# Mutating a nanobody against GlcNAc-PI de-N-acetylase

The target was GlcNAc-PI de-N-acetylase from Bacillales.

Target sequence: MLNAGNERILIIAPHSDDEVLGCGGLIERACGLGNQVKVVIAALGDTTFIHSGMKVTADIRKKELSDALSFLGCEDYEVMFEDKEGILDTIPQKQLVSKIDDILMNFKPSMVFIPYPSFHQDHKALFHACMASLRPQPHQNYKLIAMYEYPLIVWQYPRINNAGELFLDLSEKIEMKVKAMKMHVSQIRESQHLISPESIKKWAEKRGMENGCKYAEKYYILRAQLF

Starting nanobody, numbered sequentially along its chain: EVQLVESGGGLVQPGGSLRLSCAASGVTSSTILVGWFRQAPGKGREFVATHIELASNERTNYADSVKGRFTISRDNAGNSVYLQMNSLRAEDTAVYYCLFKIKDSEYPTGYENYWGQGTQVTVSS

The two are predicted to dock like this:
Amino acid sequence: MLNAGNERILIIAPHSDDEVLGCGGLIERACGLGNQVKVVIAALGDTTFIHSGMKVTADIRKKELSDALSFLGCEDYEVMFEDKEGILDTIPQKQLVSKIDDILMNFKPSMVFIPYPSFHQDHKALFHACMASLRPQPHQNYKLIAMYEYPLIVWQYPRINNAGELFLDLSEKIEMKVKAMKMHVSQIRESQHLISPESIKKWAEKRGMENGCKYAEKYYILRAQLF
Amino acid sequence: EVQLVESGGGLVQPGGSLRLSCAASGVTSSTILVGWFRQAPGKGREFVATHIELASNERTNYADSVKGRFTISRDNAGNSVYLQMNSLRAEDTAVYYCLFKIKDSEYPTGYENYWGQGTQVTVSS
Repeated sequence: MLNAGNERILIIAPHSDDEVLGCGGLIERACGLGNQVKVVIAALGDTTFIHSGMKVTADIRKKELSDALSFLGCEDYEVMFEDKEGILDTIPQKQLVSKIDDILMNFKPSMVFIPYPSFHQDHKALFHACMASLRPQPHQNYKLIAMYEYPLIVWQYPRINNAGELFLDLSEKIEMKVKAMKMHVSQIRESQHLISPESIKKWAEKRGMENGCKYAEKYYILRAQLF
Repeated sequence: EVQLVESGGGLVQPGGSLRLSCAASGVTSSTILVGWFRQAPGKGREFVATHIELASNERTNYADSVKGRFTISRDNAGNSVYLQMNSLRAEDTAVYYCLFKIKDSEYPTGYENYWGQGTQVTVSS
């Protein structure tokens, strides 16, 4: 699927770090095989760590994003909204859809990966906007539209039934995903946290067992077209 | 304009060796990946070898079918990529294409793939 080096893969993430949590393995594999990968971060702004009280600026987070993506082999990213992290649900859906439509028109992806919806207002708002932008139309060439997950899916929006399962075997590359997550230095959580570097490896191991391998990344197929 | 010219293909007996070259011209920005792909008659193009040139994680990937037999390399001037092909087999018969992925500063963080025209490798006794 990726071996011809001719796929154009779009990954749409609510916040910086979600692209690694959900698709870090996919980004590394696709880029290493010469495919074109674009990562879109819907919102990026200042954050404060709850435990330390330390404020992390959007500029620091942009640097971390760029470092993690470059490490995975991806140089193509953009941010849709600055200063809107946590409040994407306050943006009229038409604005979200319009931005996504422009990205789709300009990048012309063959594969699109969107977030699985959750109770987080930004994940939910972005999922709905992505689904609206990806409506079936004449002359579309999407080979695959899928949702990606991460450990917080255990606190999930009600299950979307009828999605197919798609796995990427990460058994040889899991440490690349873990290291990329650690490059989001300001977002590193304690080891028992659901999105800690340790937890993403444990989650990948669980998904690997479902696919008969040591480690995997899992996606949920919304629409696929073979040719 | 970026242009890629492959050379070094030809006819070789099984067990033989060839060295493919790809010369790039018109490159005005950073190269982030170079690679070789091949297409056998009646088949789709397939990955052979890539080299990621990002300073933070420079690495090389090979298709399982060529590991230990083929070596990708690069001149440090940045304008050529090579494929040393040893212990050639009939299944290696294909048109070989080079790839340069080059950063495009027209968009904030974009890049483009550039492909050569191909060089024929035929492995036959």

All structures and binding effects described here were computed, and none was measured.

Design 1. Binder mutations S56Q and N57V, in the CDR2 loop, were predicted to strengthen binding greatly. Serine had only hydrogen-bonded to target S70. Glutamine bonded to it through the backbone and lay against target D67, S70, F71 and M183, while valine kept the packing on target F71 but lost a hydrogen bond. Broader coverage of this helical patch probably helped, and the design became the incumbent.

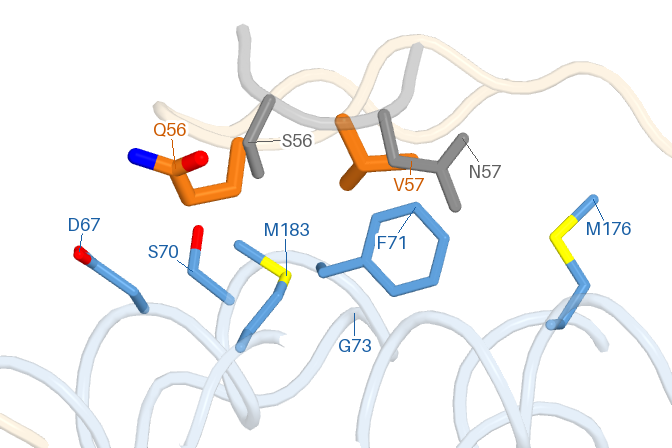
S56Q and N57V near target D67, S70, F71 and M183, with old side chains gray, new ones orange and target residues blue. Throughout, dashed lines are the polar contacts of just the one model drawn; the discussion ignores those that don't recur across predictions.

Design 2. A55P, Y107T and G110A left predicted binding about the same. Before and after, binder positions 55 and 110 only grazed the target and 107 made no lasting contact, so little was apparently at stake. The incumbent stayed.

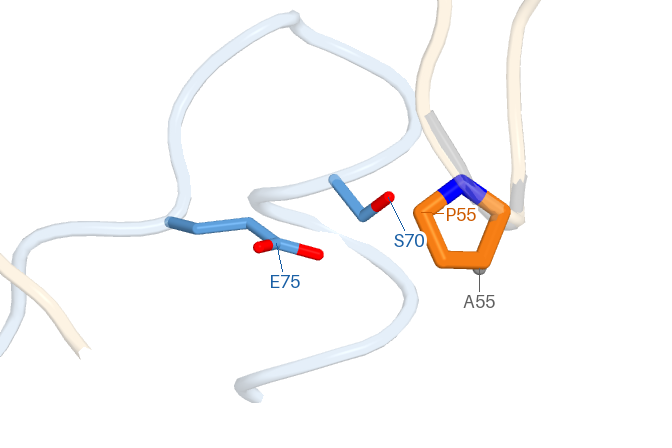
A55P beside target S70 and E75.

Design 3. With T50N and T109Y, the nanobody was predicted to bind much more weakly, and both were discarded. Binder T50 had rested on target G32 and hydrogen-bonded to its backbone, whereas T109 had been peripheral. Disturbing the threonine's close fit was a plausible cause, but the new complex could not be modelled reliably.

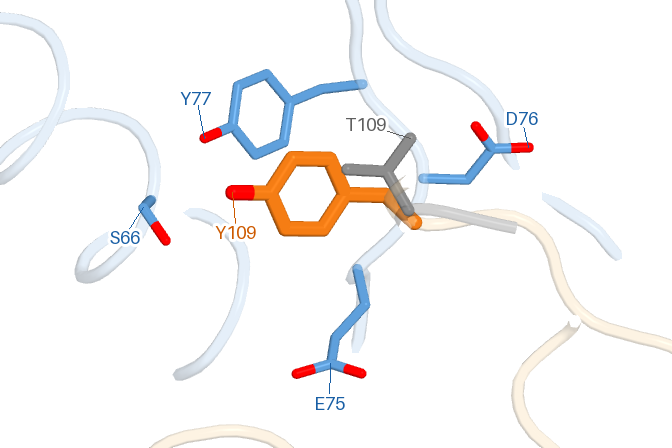
T109Y overlaid on the incumbent's pose, near target E75, D76 and Y77.

Design 4. T50D and L99F were predicted to weaken binding greatly and were dropped. The pose was uncertain, but aspartate normally cannot donate a hydrogen bond to a backbone carbonyl such as that of target G32. Binder L99 had only brushed target G34.

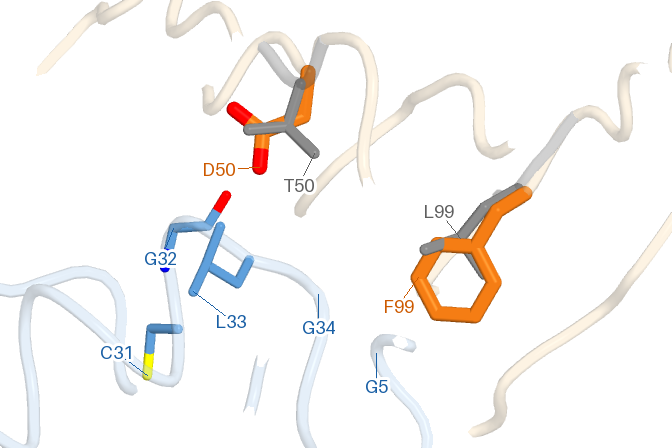
T50D and L99F overlaid on the incumbent's pose, near target G32 and G34.

Design 5. The design carrying Q56V and K101T was predicted to bind more weakly than the incumbent. Valine still touched target S70 and F71 but no longer reached D67 or M183. Threonine lost the lysine's hydrogen bonds to the backbone of target G34 and N35. Both side chains were probably too short, and neither was kept.

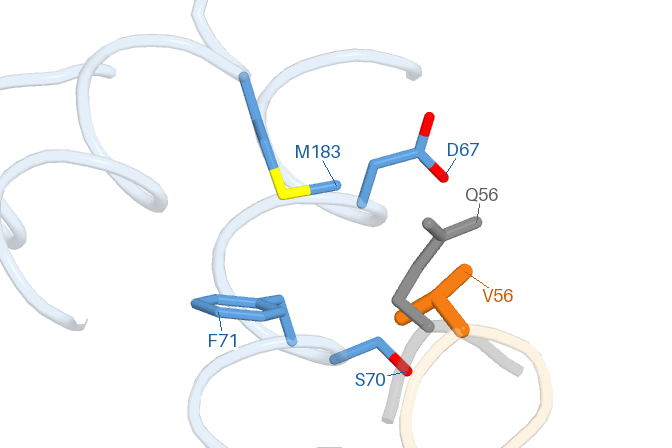
Q56V among target D67, S70, F71 and M183.

Design 6. K103S, T109V and Y111D, all in CDR3, weakened predicted binding and were set aside. Binder K103's salt bridge to target E75 became a hydrogen bond, and V109 packed on the same glutamate. Binder D111 bonded to target Q36 but lost the tyrosine's packing, while Q56 loosened its contacts. Making the loop more negative near acidic target E75 and D76 may have been costly.

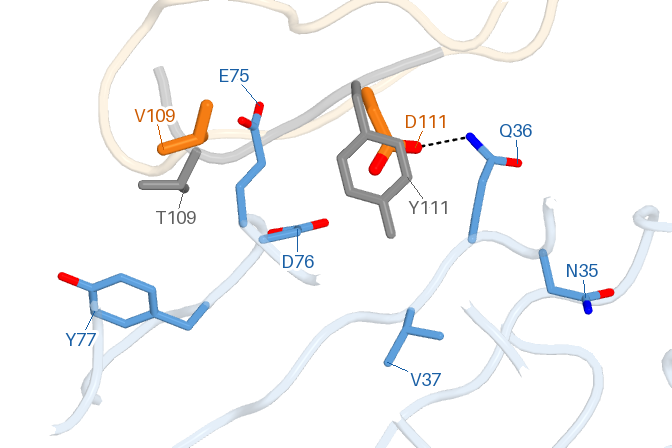
Y111D and T109V near target Q36, E75 and D76.

Design 7. L54F, A55L and Q56F gave a design predicted to bind much more weakly. Binder F54 lost contact with target G73, L55 found no stable partner, and F56 gave up target F71, M183 and the hydrogen bond to S70. Larger hydrophobic groups seemed to fit this surface poorly, and the incumbent stood.

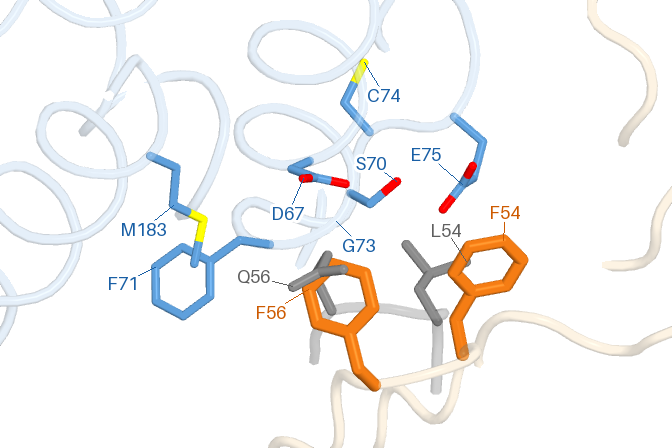
Q56F and L54F near target D67, S70, G73 and E75.

Design 8. T50K with R59Y was predicted to weaken binding sharply and was rejected. Binder R59 had formed a salt bridge with target E28, which tyrosine could not replace, and lysine put a long, charged chain where threonine had fitted against target G32. Without a dependable pose, either explanation remained possible.

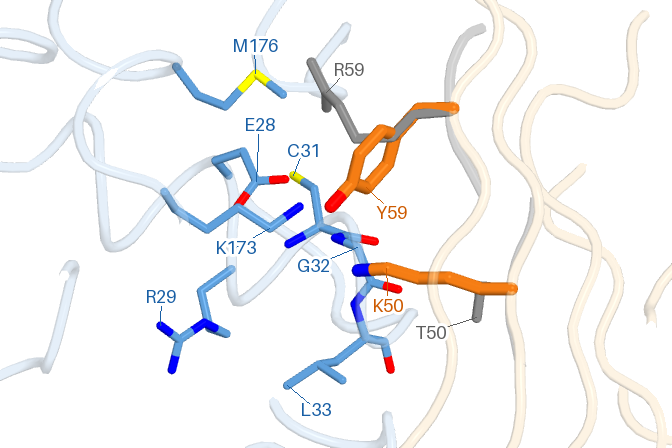
R59Y and T50K overlaid on the incumbent's pose, near target E28, G32 and M176.

Design 9. After L33V and I52W, the nanobody was predicted to bind far more weakly, so the incumbent remained. Binder L33 and I52 had lain against target G34 and G73, respectively. Packing on glycine means packing close to backbone, which may have left no room for tryptophan, although no trustworthy pose emerged to confirm this.

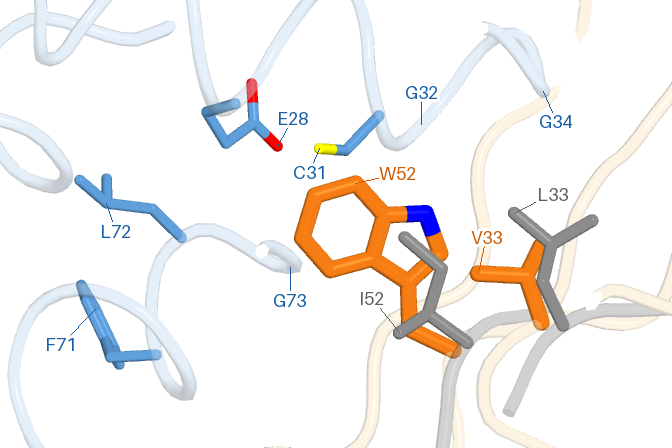
I52W and L33V with target G32, G34 and G73.

Design 10. T109I, G110V and Y111F were predicted to weaken binding and were not retained. Binder positions 109 and 110 made little contact either way. Lacking the hydroxyl, F111 lost a hydrogen bond to the backbone of target V37 and shifted its packing from target Q36 and D76 to E75. Binder Q56 also lost target D67 and S70, suggesting a wider disturbance.

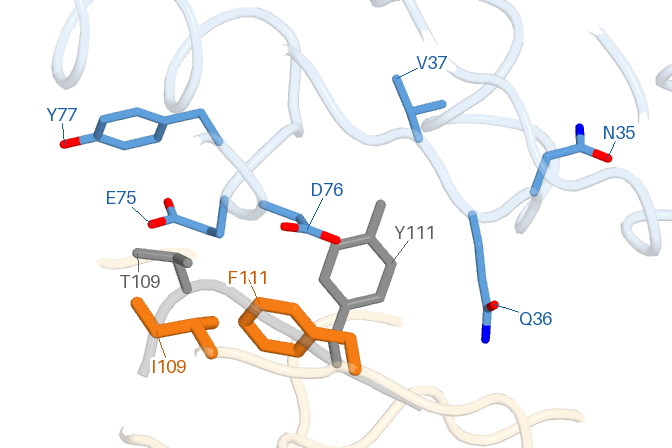
Y111F and T109I near target Q36, V37, E75 and D76.

Design 11. Combining I32L, L54I and Y111F was predicted to weaken binding greatly, and the incumbent held. The losses at binder positions 111 and 56 matched design 10, while I54 kept the leucine's partners and L32 only skimmed the target. The contacts did not explain the larger penalty.

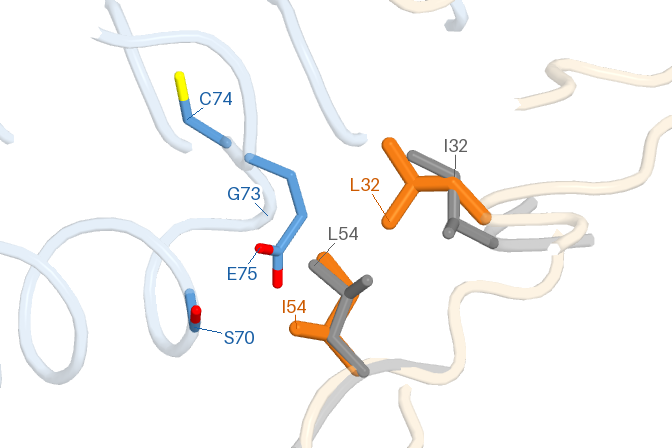
L54I and I32L near target S70, G73 and E75.

Design 12. With Y111E and E112L, the design was predicted to bind about as tightly as the incumbent, which stayed. Binder E111 kept the backbone bond to target Q36 and bonded to the backbone of target E75, while L112 remained marginal. New packing by binder I32, L33 and L99 may have offset losses at I52 and Q56. Thus position 111 could apparently tolerate a negative charge in place of a ring.

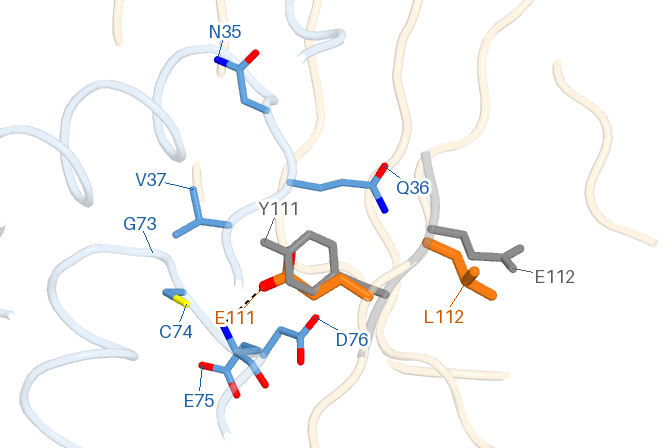
Y111E and E112L near target Q36, E75 and D76.

Design 13. I32L and L54S were predicted to strengthen binding, giving a new incumbent. Where leucine had only packed, binder S54 hydrogen-bonded to both the side chain and backbone of target S70. Binder L32 settled against target E75, and the backbone of binder A55 bonded to that glutamate. A small hydroxyl side chain plausibly suited this polar spot, though neither mutation was tested alone.

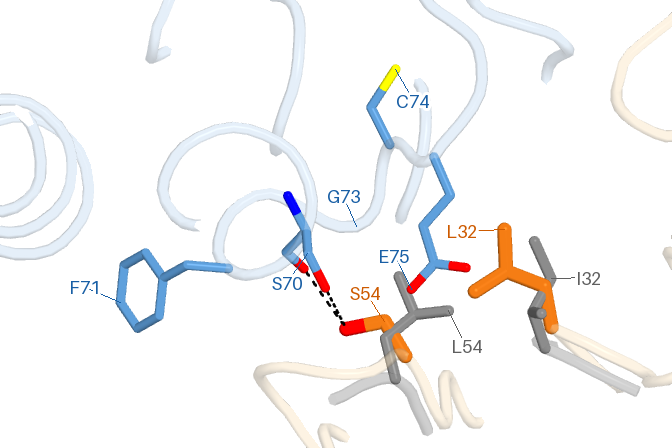
L54S and I32L near target S70, G73 and E75.

Design 14. Adding A55P, E58I and D104V gave a design predicted to bind more tightly, and it became the incumbent. Proline, which has no amide hydrogen, traded backbone bonds to target S70 and E75 for packing on E75. Binder I58 and V104, like their predecessors, made no persistent contact. Elsewhere, binder P108 met target E78, and binder E112 formed a salt bridge with target R8. Removing two negative charges may have suited this acidic surface, but the contacts singled out no mutation.

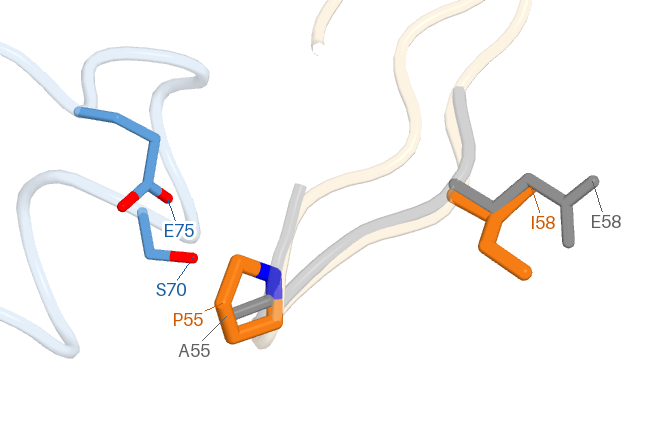
A55P and E58I with target S70 and E75.

Design 15. I52N and Y111N were predicted to weaken binding and were dropped. Binder N52 scarcely reached target G73, and N111 kept its backbone bond to target Q36 but stopped packing on E75. The recently gained contacts of binder P55, P108 and E112 also vanished. Short, polar asparagines probably filled these sites less well.

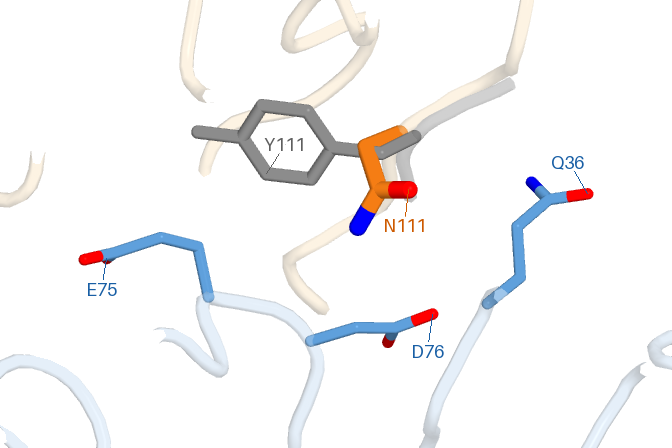
Y111N near target Q36, E75 and D76.

Design 16. With T50R and S54A, the nanobody was predicted to bind much more weakly, and it adopted a different pose. Arginine lay on target G73 instead of bonding to G32, and alanine lost the serine's hydrogen bonds to target S70. Removing both hydroxyl groups may have released the loop from its site. Neither mutation was kept.

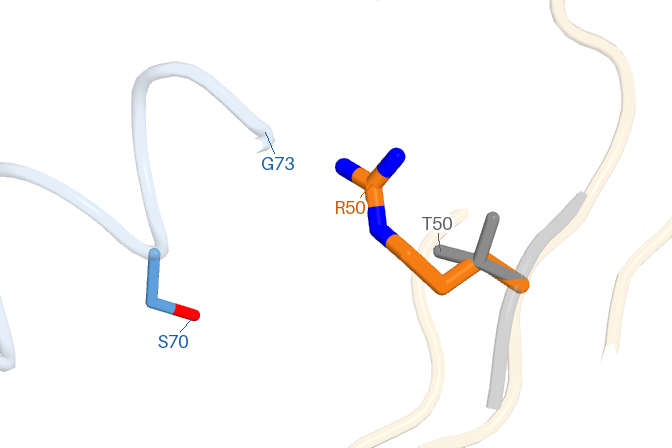
T50R near target S70 and G73, with the incumbent overlaid on the new pose.

The best overall was design 14, which carried I32L, L54S, A55P, S56Q, N57V, E58I and D104V. It was predicted to bind much more tightly than the starting nanobody, with a confidently modelled interface.

Final sequence: EVQLVESGGGLVQPGGSLRLSCAASGVTSSTLLVGWFRQAPGKGREFVATHIESPQVIRTNYADSVKGRFTISRDNAGNSVYLQMNSLRAEDTAVYYCLFKIKVSEYPTGYENYWGQGTQVTVSS

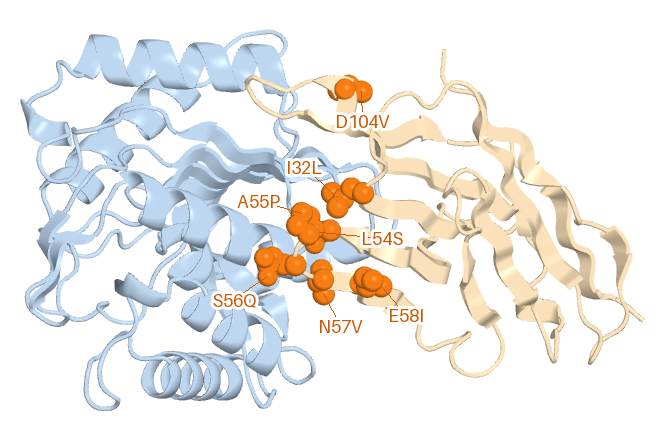
The final complex, with the target pale blue, the binder pale orange and side chains that differ from the start as orange spheres.

The predictions favored a closely fitted CDR2: threonine at binder position 50 to bond with the backbone of target G32, an aliphatic residue at 52 against target G73, a small hydroxyl side chain at 54 for target S70, and a long, polar glutamine at 56 spanning target D67, F71 and M183, with valine beside it. Binder R59 and E112 supplied charges complementary to target E28 and R8. Binder K101 and N113 hydrogen-bonded to the target backbone around G34, while framework residues F37, R45 and F47, never varied, held target N3 to G5. At binder position 111, tyrosine or possibly glutamate offered both reach and polarity.

The predictions disfavored designs that replaced binder T50, put bulky aromatics into CDR2, or shortened Q56 and K101. Because mutations always came in groups, these preferences for individual positions remained inferences.